# Side-chain preferences of a minibinder for a zinc-ribbon protein

The target is a zinc-ribbon domain-containing protein from Eubacteriales, possibly one domain of a longer chain. Its binding site runs along a helical surface and includes a short stretch of loop and strand in the cysteine-rich ribbon.

Target sequence: MDHNVSMLLEKIKVVAEQTRTGAVKAADRAGKKAGEMAQATRLNLQIFDRTTECEVLYKEIGKVIYDIHQGAETDEDVIERKLAQLDVLQGEISELRDELGALKTVCTCARCGRQCSRDDAYCAGCGSPL

Starting binder, 63 residues in three helices: SFEETFAELHIQAVKLAERRKEHGLMTEEDKQFLINELKGVAEYMEDPEVAEEYLKNLEEAAQ

Predicted starting complex, target first:
Amino acid sequence: MDHNVSMLLEKIKVVAEQTRTGAVKAADRAGKKAGEMAQATRLNLQIFDRTTECEVLYKEIGKVIYDIHQGAETDEDVIERKLAQLDVLQGEISELRDELGALKTVCTCARCGRQCSRDDAYCAGCGSPL
Amino acid sequence: SFEETFAELHIQAVKLAERRKEHGLMTEEDKQFLINELKGVAEYMEDPEVAEEYLKNLEEAAQ
Repeated sequence: MDHNVSMLLEKIKVVAEQTRTGAVKAADRAGKKAGEMAQATRLNLQIFDRTTECEVLYKEIGKVIYDIHQGAETDEDVIERKLAQLDVLQGEISELRDELGALKTVCTCARCGRQCSRDDAYCAGCGSPL
Repeated sequence: SFEETFAELHIQAVKLAERRKEHGLMTEEDKQFLINELKGVAEYMEDPEVAEEYLKNLEEAAQ
């Protein structure tokens, strides 16, 4: 597992450099749709980051509880502070998931700025192709 | 620019995956999630041969 992950990360780094140096170019159709794809990917990566922080906190809380069980003295606020951090992160994940869901079901008309369903062939407000 | 945004997404993905790996939290599901998110980029590439090679390189890295 660690070897496979390290190889994946090295390949992704190579691709990032190739993209940055201009070896990879966007298609003509890329404009607004590419931006929406990039935003969806950014949201998914943010959820991934917040989820990682939650999992770290779960491990830290478990260690604190086990240390207390073994007789360790600890700051009585430690668990409460970590739980408060979890509440914040869970709220952020929920908001990011809501934002991602809205992005997948709606789009913005490039002509009139009206919010449209992604399934429509034409804007309901101005008739522009979507 | 479009190219800079896609490069930033790949750099972000590496950074987040490295952090998760450091904590021992990285799974096969996490690896596939990252690969799937990055594959969406290929749809918007100008040259279909470049897109095909990019996808092939990602699939091979997943093996």

All structures and outcomes here are computed from models of the interface rather than measured. Each round makes one or two swaps in the parent, the best binder up to that point.

## Loop and helix contacts

Round 1 makes E46K in a loop, where binder Glu46 touches target Lys25 and Ala26 and shares a backbone hydrogen bond with Lys25. The variant is predicted to perform like the parent. Lysine keeps these contacts and adds target Ala27. A bond between backbones is probably indifferent to side-chain charge.

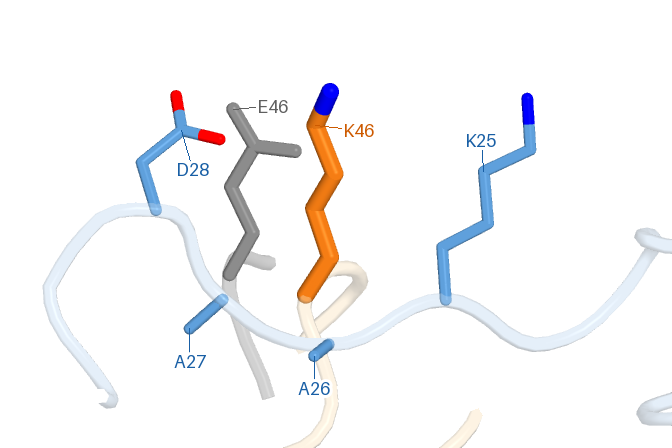
E46K near target Lys25, Ala26, Ala27 and Asp28, with the old side chain gray, the new one orange and target residues blue. Here and below, any dashes link polar atoms that lie close in one sampled model; the text counts only contacts that most of the models share.

Round 2 pairs A13I in helix 1 with A61Y in helix 3, where the alanines touch target Leu45 and Leu8, respectively. The variant is predicted to bind less favorably than the parent. Both replacements keep their partners, but the pose moves and binder Tyr44 loses its backbone bond to target Ala27. Added bulk at either position may be responsible.

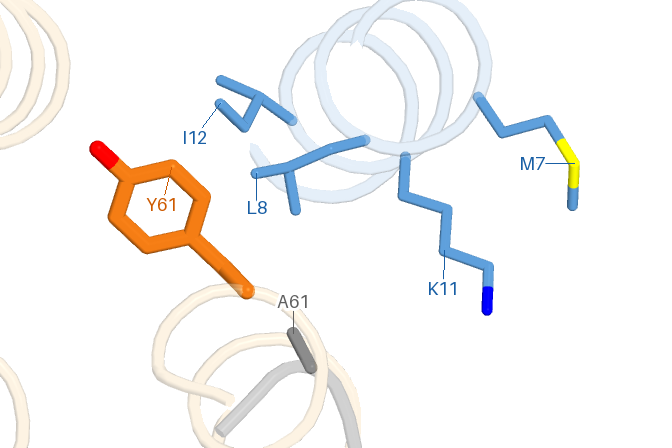
A61Y near target Met7, Leu8, Lys11 and Ile12.

## Helix 2 and its surroundings

Round 3 makes E37Q in helix 2, where binder Glu37 lies against target Asn44 and hydrogen-bonds to it. Computed affinity improves, and the variant becomes the parent. In an altered pose, glutamine keeps Asn44 and bonds to the backbone of target Gly113, while binder Glu43 forms a salt bridge with target Arg114. Unlike a carboxylate, an amide can donate hydrogen bonds, which plausibly suits the ribbon's exposed backbone.

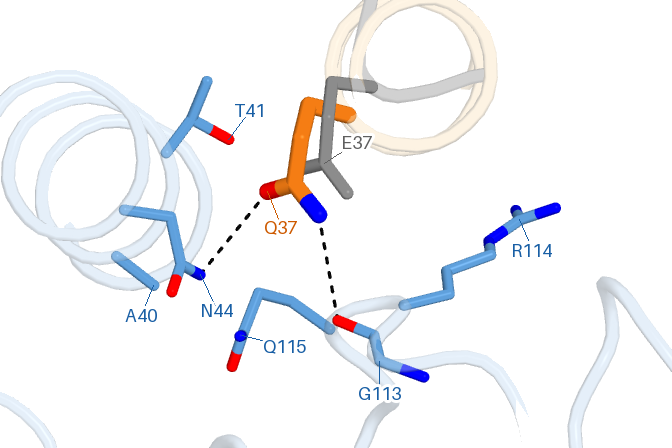
E37Q near target Ala40, Thr41, Asn44, Gly113, Arg114 and Gln115.

Round 4 combines K39N in helix 2 with A61M, at positions without stable target contact in this parent. Predicted performance matches the parent's. Neither replacement engages the target. The pose moves and the new Gly113 and Arg114 links disappear, so those links alone may not explain glutamine's advantage.

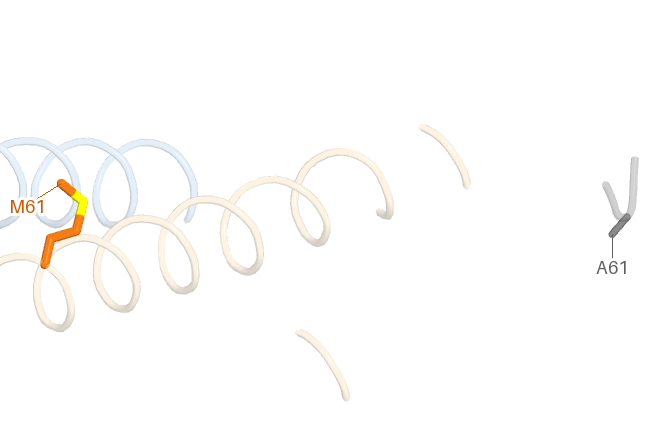
A61M, with the old binder overlaid on the new pose and no target residue near enough to draw.

## Helix 1 and nearby positions

Round 5 pairs E18D in helix 1 with L25K in the following loop. Binder Glu18 has no lasting contact here, while Leu25 rests against target Glu55. The modelled complex is far less favorable. Neither new residue holds the target, and the displaced binder loses the salt bridge from its Arg20 to Glu55. Leucine may brace this edge, or aspartate may weaken the helix.

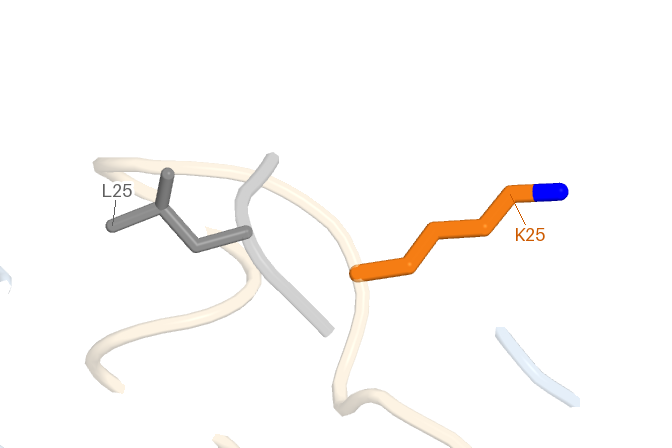
L25K, with the old binder overlaid on the new pose and no target residue near enough to draw.

Round 6 makes E4Y, replacing a helix 1 glutamate with no consistent partner. Computed affinity declines. Tyrosine finds no partner either, although binder Phe2 and Phe6 gain contacts. The contacts do not explain the decline.

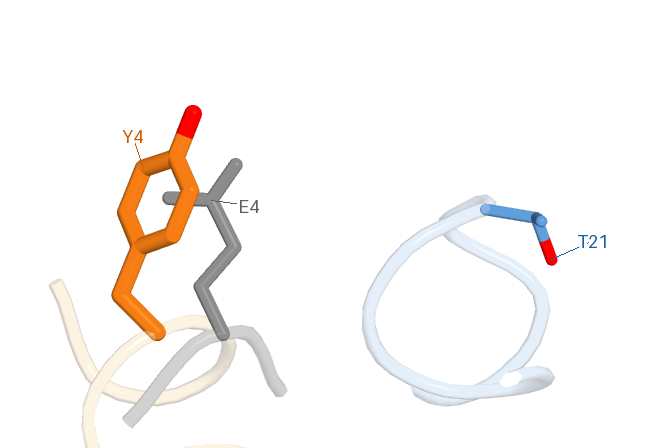
E4Y near target Thr21.

Round 7 combines H10W and R20L. Binder His10 is unengaged in this parent, whereas Arg20 lies on target Phe48 and Thr52, hydrogen-bonds to Thr52 and pairs with Glu55. The variant is expected to perform like the parent. In a changed pose, leucine keeps only the packing, and tryptophan reaches target Val5 and Leu8. New nonpolar contacts may offset the lost polar ones.

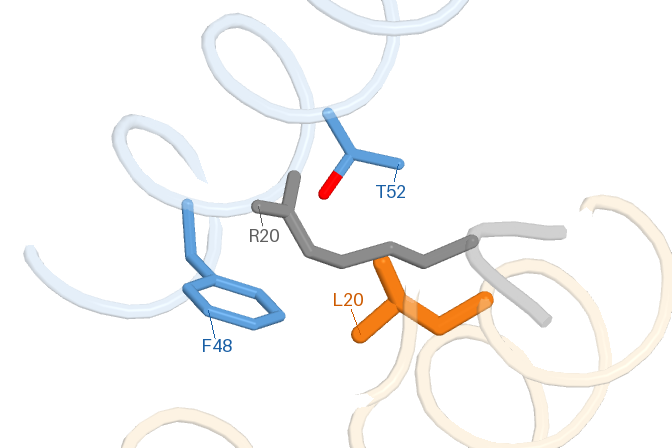
R20L near target Phe48 and Thr52, with the old binder overlaid on the new pose.

Round 8 makes L58F in helix 3, where the leucine has no regular target contact. In simulations, the variant is predicted to bind about as favorably as the parent. The pose adjusts, but phenylalanine also stays off the target, probably explaining the tolerance.

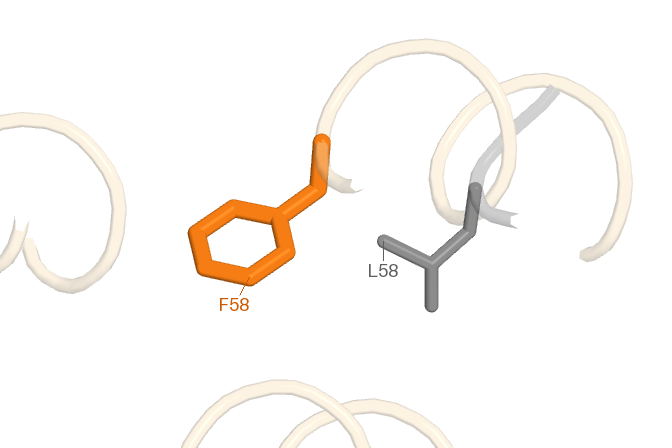
L58F, with the old binder overlaid on the new pose and no target residue near enough to draw.

Round 9 pairs R20Q with F33E. Binder Arg20 contacts target Phe48, Thr52 and Glu55, and Phe33 in helix 2 covers target Asn44 and Phe48. Predicted affinity falls sharply, and the model cannot place the binder reliably. Putting polar groups on both sides of Phe48 likely spoils a nonpolar patch, though neither swap is tested alone.

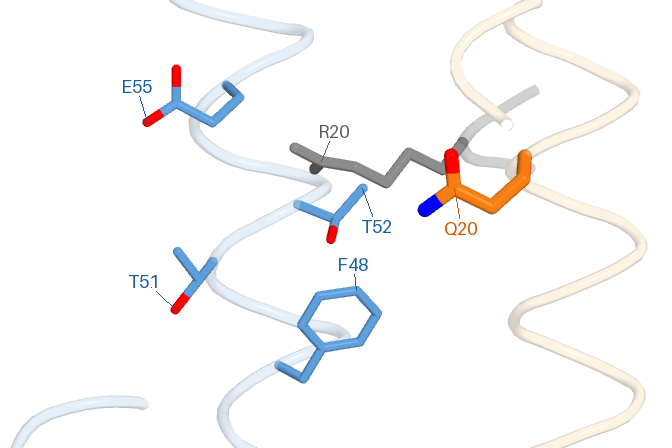
R20Q near target Phe48, Thr51, Thr52 and Glu55.

Round 10 makes A17M at a helix 1 position without stable target contact. The variant's modelled performance equals the parent's. Methionine does not engage the target either, and binder Ala13 slips off target Leu45 at no evident cost.

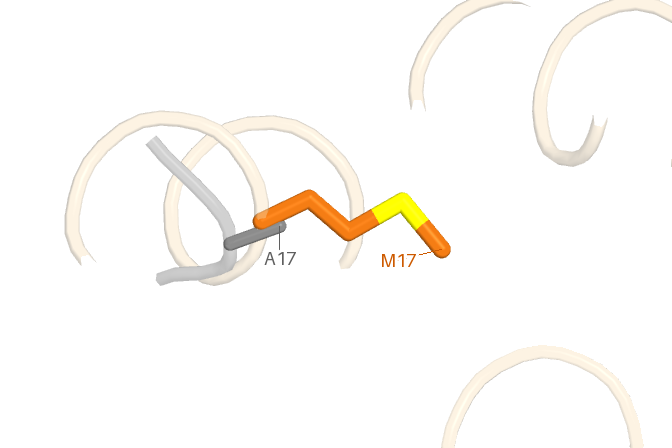
A17M, with the old binder overlaid on the new pose and no target residue near enough to draw.

Round 11 makes A13G, removing the methyl group that meets target Leu45. Modelled binding is less favorable. Glycine only grazes Leu45, and the repositioned binder loses its links to target Gly113 and Arg114. Since round 10 tolerates losing the Leu45 contact, glycine's tendency to loosen helices may matter too.

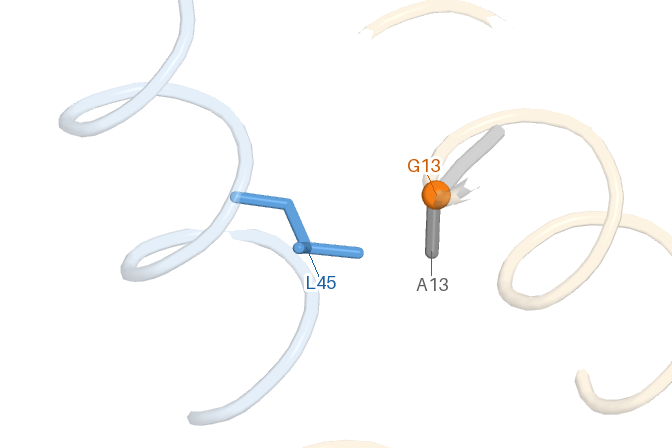
A13G beside target Leu45.

Round 12 makes A7I, at a helix 1 alanine lacking a regular partner in this parent. Computed affinity declines. Isoleucine reaches target Thr19 and Arg20, while binder Ala13 leaves target Leu45. The added contacts may draw the helix toward a less useful surface.

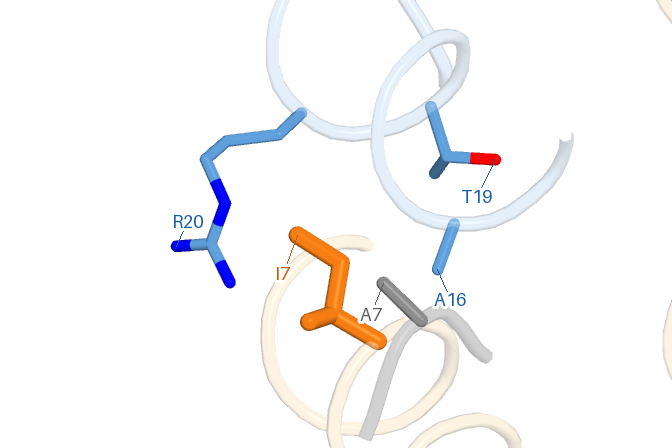
A7I near target Ala16, Thr19 and Arg20.

## Positions across the three helices

Round 13 pairs V41L in helix 2 with L55I in helix 3. Binder Val41 touches target Met37 and Thr41, while Leu55 has no stable target contact. The variant is predicted to outperform the parent and replaces it. Leu41 keeps both partners, and Ile55 stays off the target. The pose resettles, with binder Gln37 gaining target Leu45 and a backbone-mediated bond to Gln115. Leucine's longer reach may seat helix 2 better, but the swaps cannot be credited separately.

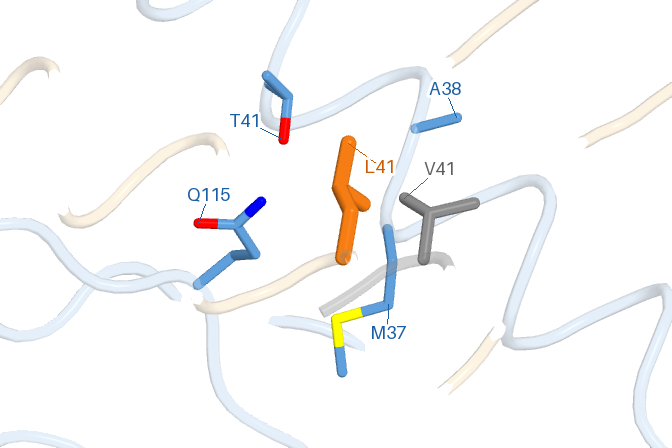
V41L near target Met37, Ala38, Thr41 and Gln115.

Round 14 combines A7Y and F33L. Binder Ala7 is unengaged, while Phe33 now spans target Asn44, Phe48 and Gly113. The modelled complex is less favorable. The pose moves, Tyr7 meets target Ala16 and Arg20, and Leu33 holds none of the ring's contacts. Leucine may be too small to bridge helix and ribbon, though round 12 also implicates bulk at binder position 7.

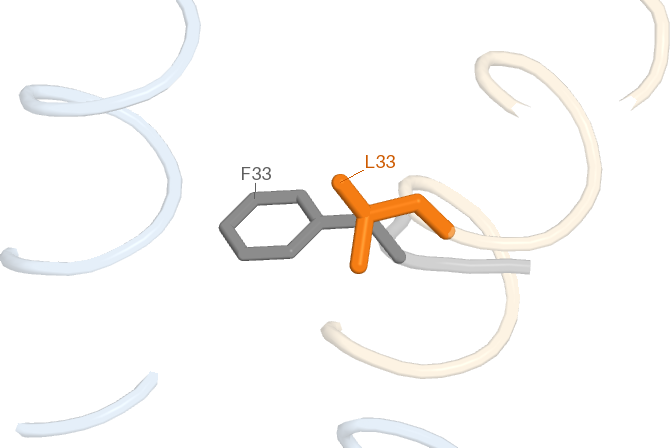
F33L, with the old binder overlaid on the new pose and no target residue near enough to draw.

Round 15 pairs E53R and Y54H, at helix 3 positions without lasting target contact in this parent. Computed affinity is on par with the parent's. Both replacements remain unengaged, suggesting that this stretch contributes little directly.

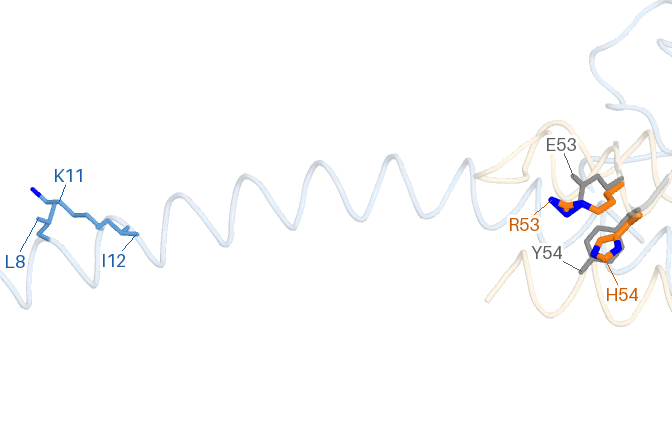
E53R and Y54H, with target Leu8, Lys11 and Ile12.

Round 16 makes Q12M in helix 1, where the glutamine only brushes target Leu45. The variant is predicted to perform like the parent. Methionine settles against target Leu45 and Gln46, perhaps too peripherally to help.

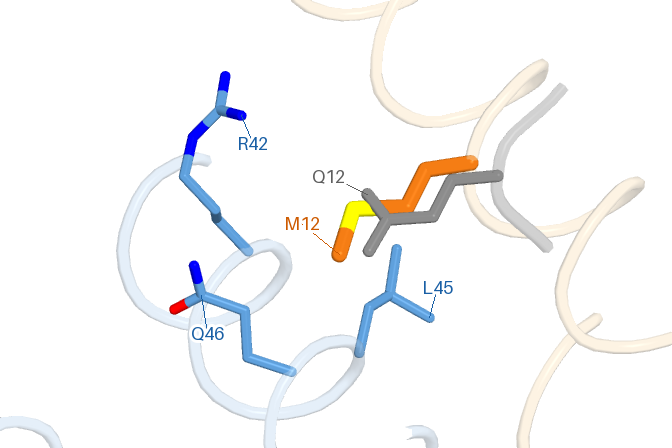
Q12M near target Arg42, Leu45 and Gln46.

Round 17 makes Y44A in helix 2, where the tyrosine touches target Ala34 and Met37. From simulations, the variant is expected to bind about as favorably as the parent. Alanine retains both partners, so the ring appears dispensable.

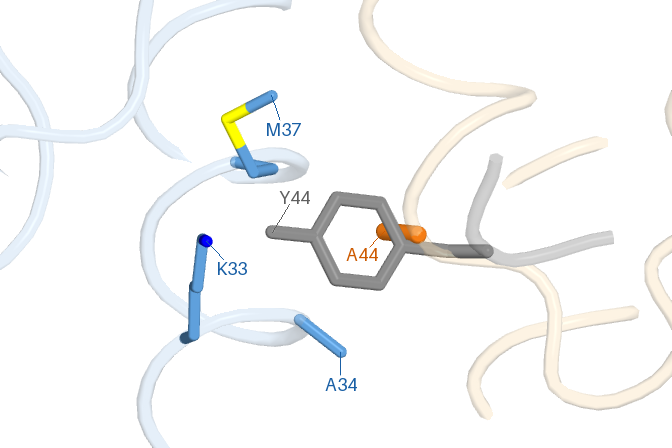
Y44A near target Lys33, Ala34 and Met37.

Round 18 makes Q37E, restoring the starting residue where glutamine links target Asn44, Leu45, Gly113 and Gln115. Predicted affinity drops steeply. Glutamate keeps only Asn44. As the pose moves, binder Phe33 loses target Gly113, and binder Asn36 loses target Cys112 and Arg114. Together with round 3, this suggests that the neutral amide helps hold helix 2 against the ribbon.

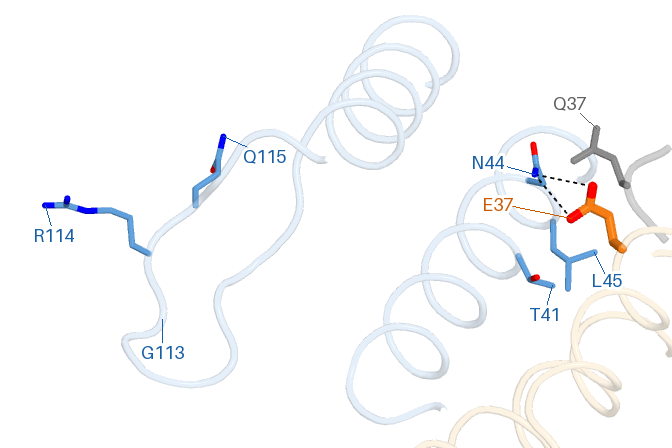
Q37E near target Thr41, Asn44, Leu45, Gly113, Arg114 and Gln115.

## The assembled interface

The best design is the round 13 variant, carrying E37Q, V41L and L55I. It has a confidently modelled interface and is predicted to bind far better than the starting binder.

Final sequence: SFEETFAELHIQAVKLAERRKEHGLMTEEDKQFLINQLKGLAEYMEDPEVAEEYIKNLEEAAQ

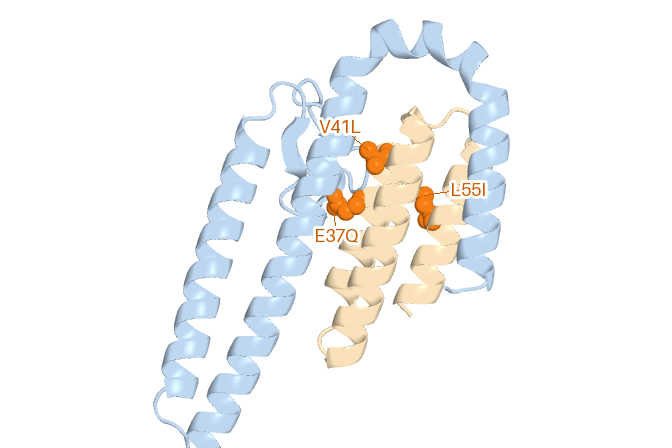
The final complex, with the target pale blue, the binder pale orange and side chains that differ from the start as orange spheres.

The predictions favor a binder that covers the target's helical face and reaches its ribbon. The clearest preference is glutamine at binder position 37, between target Asn44 and Gly113, with binder Asn36 bonding to the backbone of target Cys112 nearby. Nonpolar side chains carry much of the rest. Binder Leu9, Ala13 and Leu16 meet target Leu45, binder Leu16, Phe33 and Leu34 surround target Phe48, and binder Leu41, introduced with Ile55, meets target Met37 and Thr41. Binder Arg20 and Leu25 hold the edge at target Glu55, although leucine at position 20 is tolerated alongside H10W.

The predictions disfavor glutamate at binder position 37, glycine at 13, tyrosine at 4 and bulk at 7. Paired swaps also caution against replacing Phe33 or Leu25, or enlarging Ala13. The tested changes at binder positions 12, 17, 44, 53, 54 and 58 make little predicted difference, and added contacts alone do not reliably improve a design.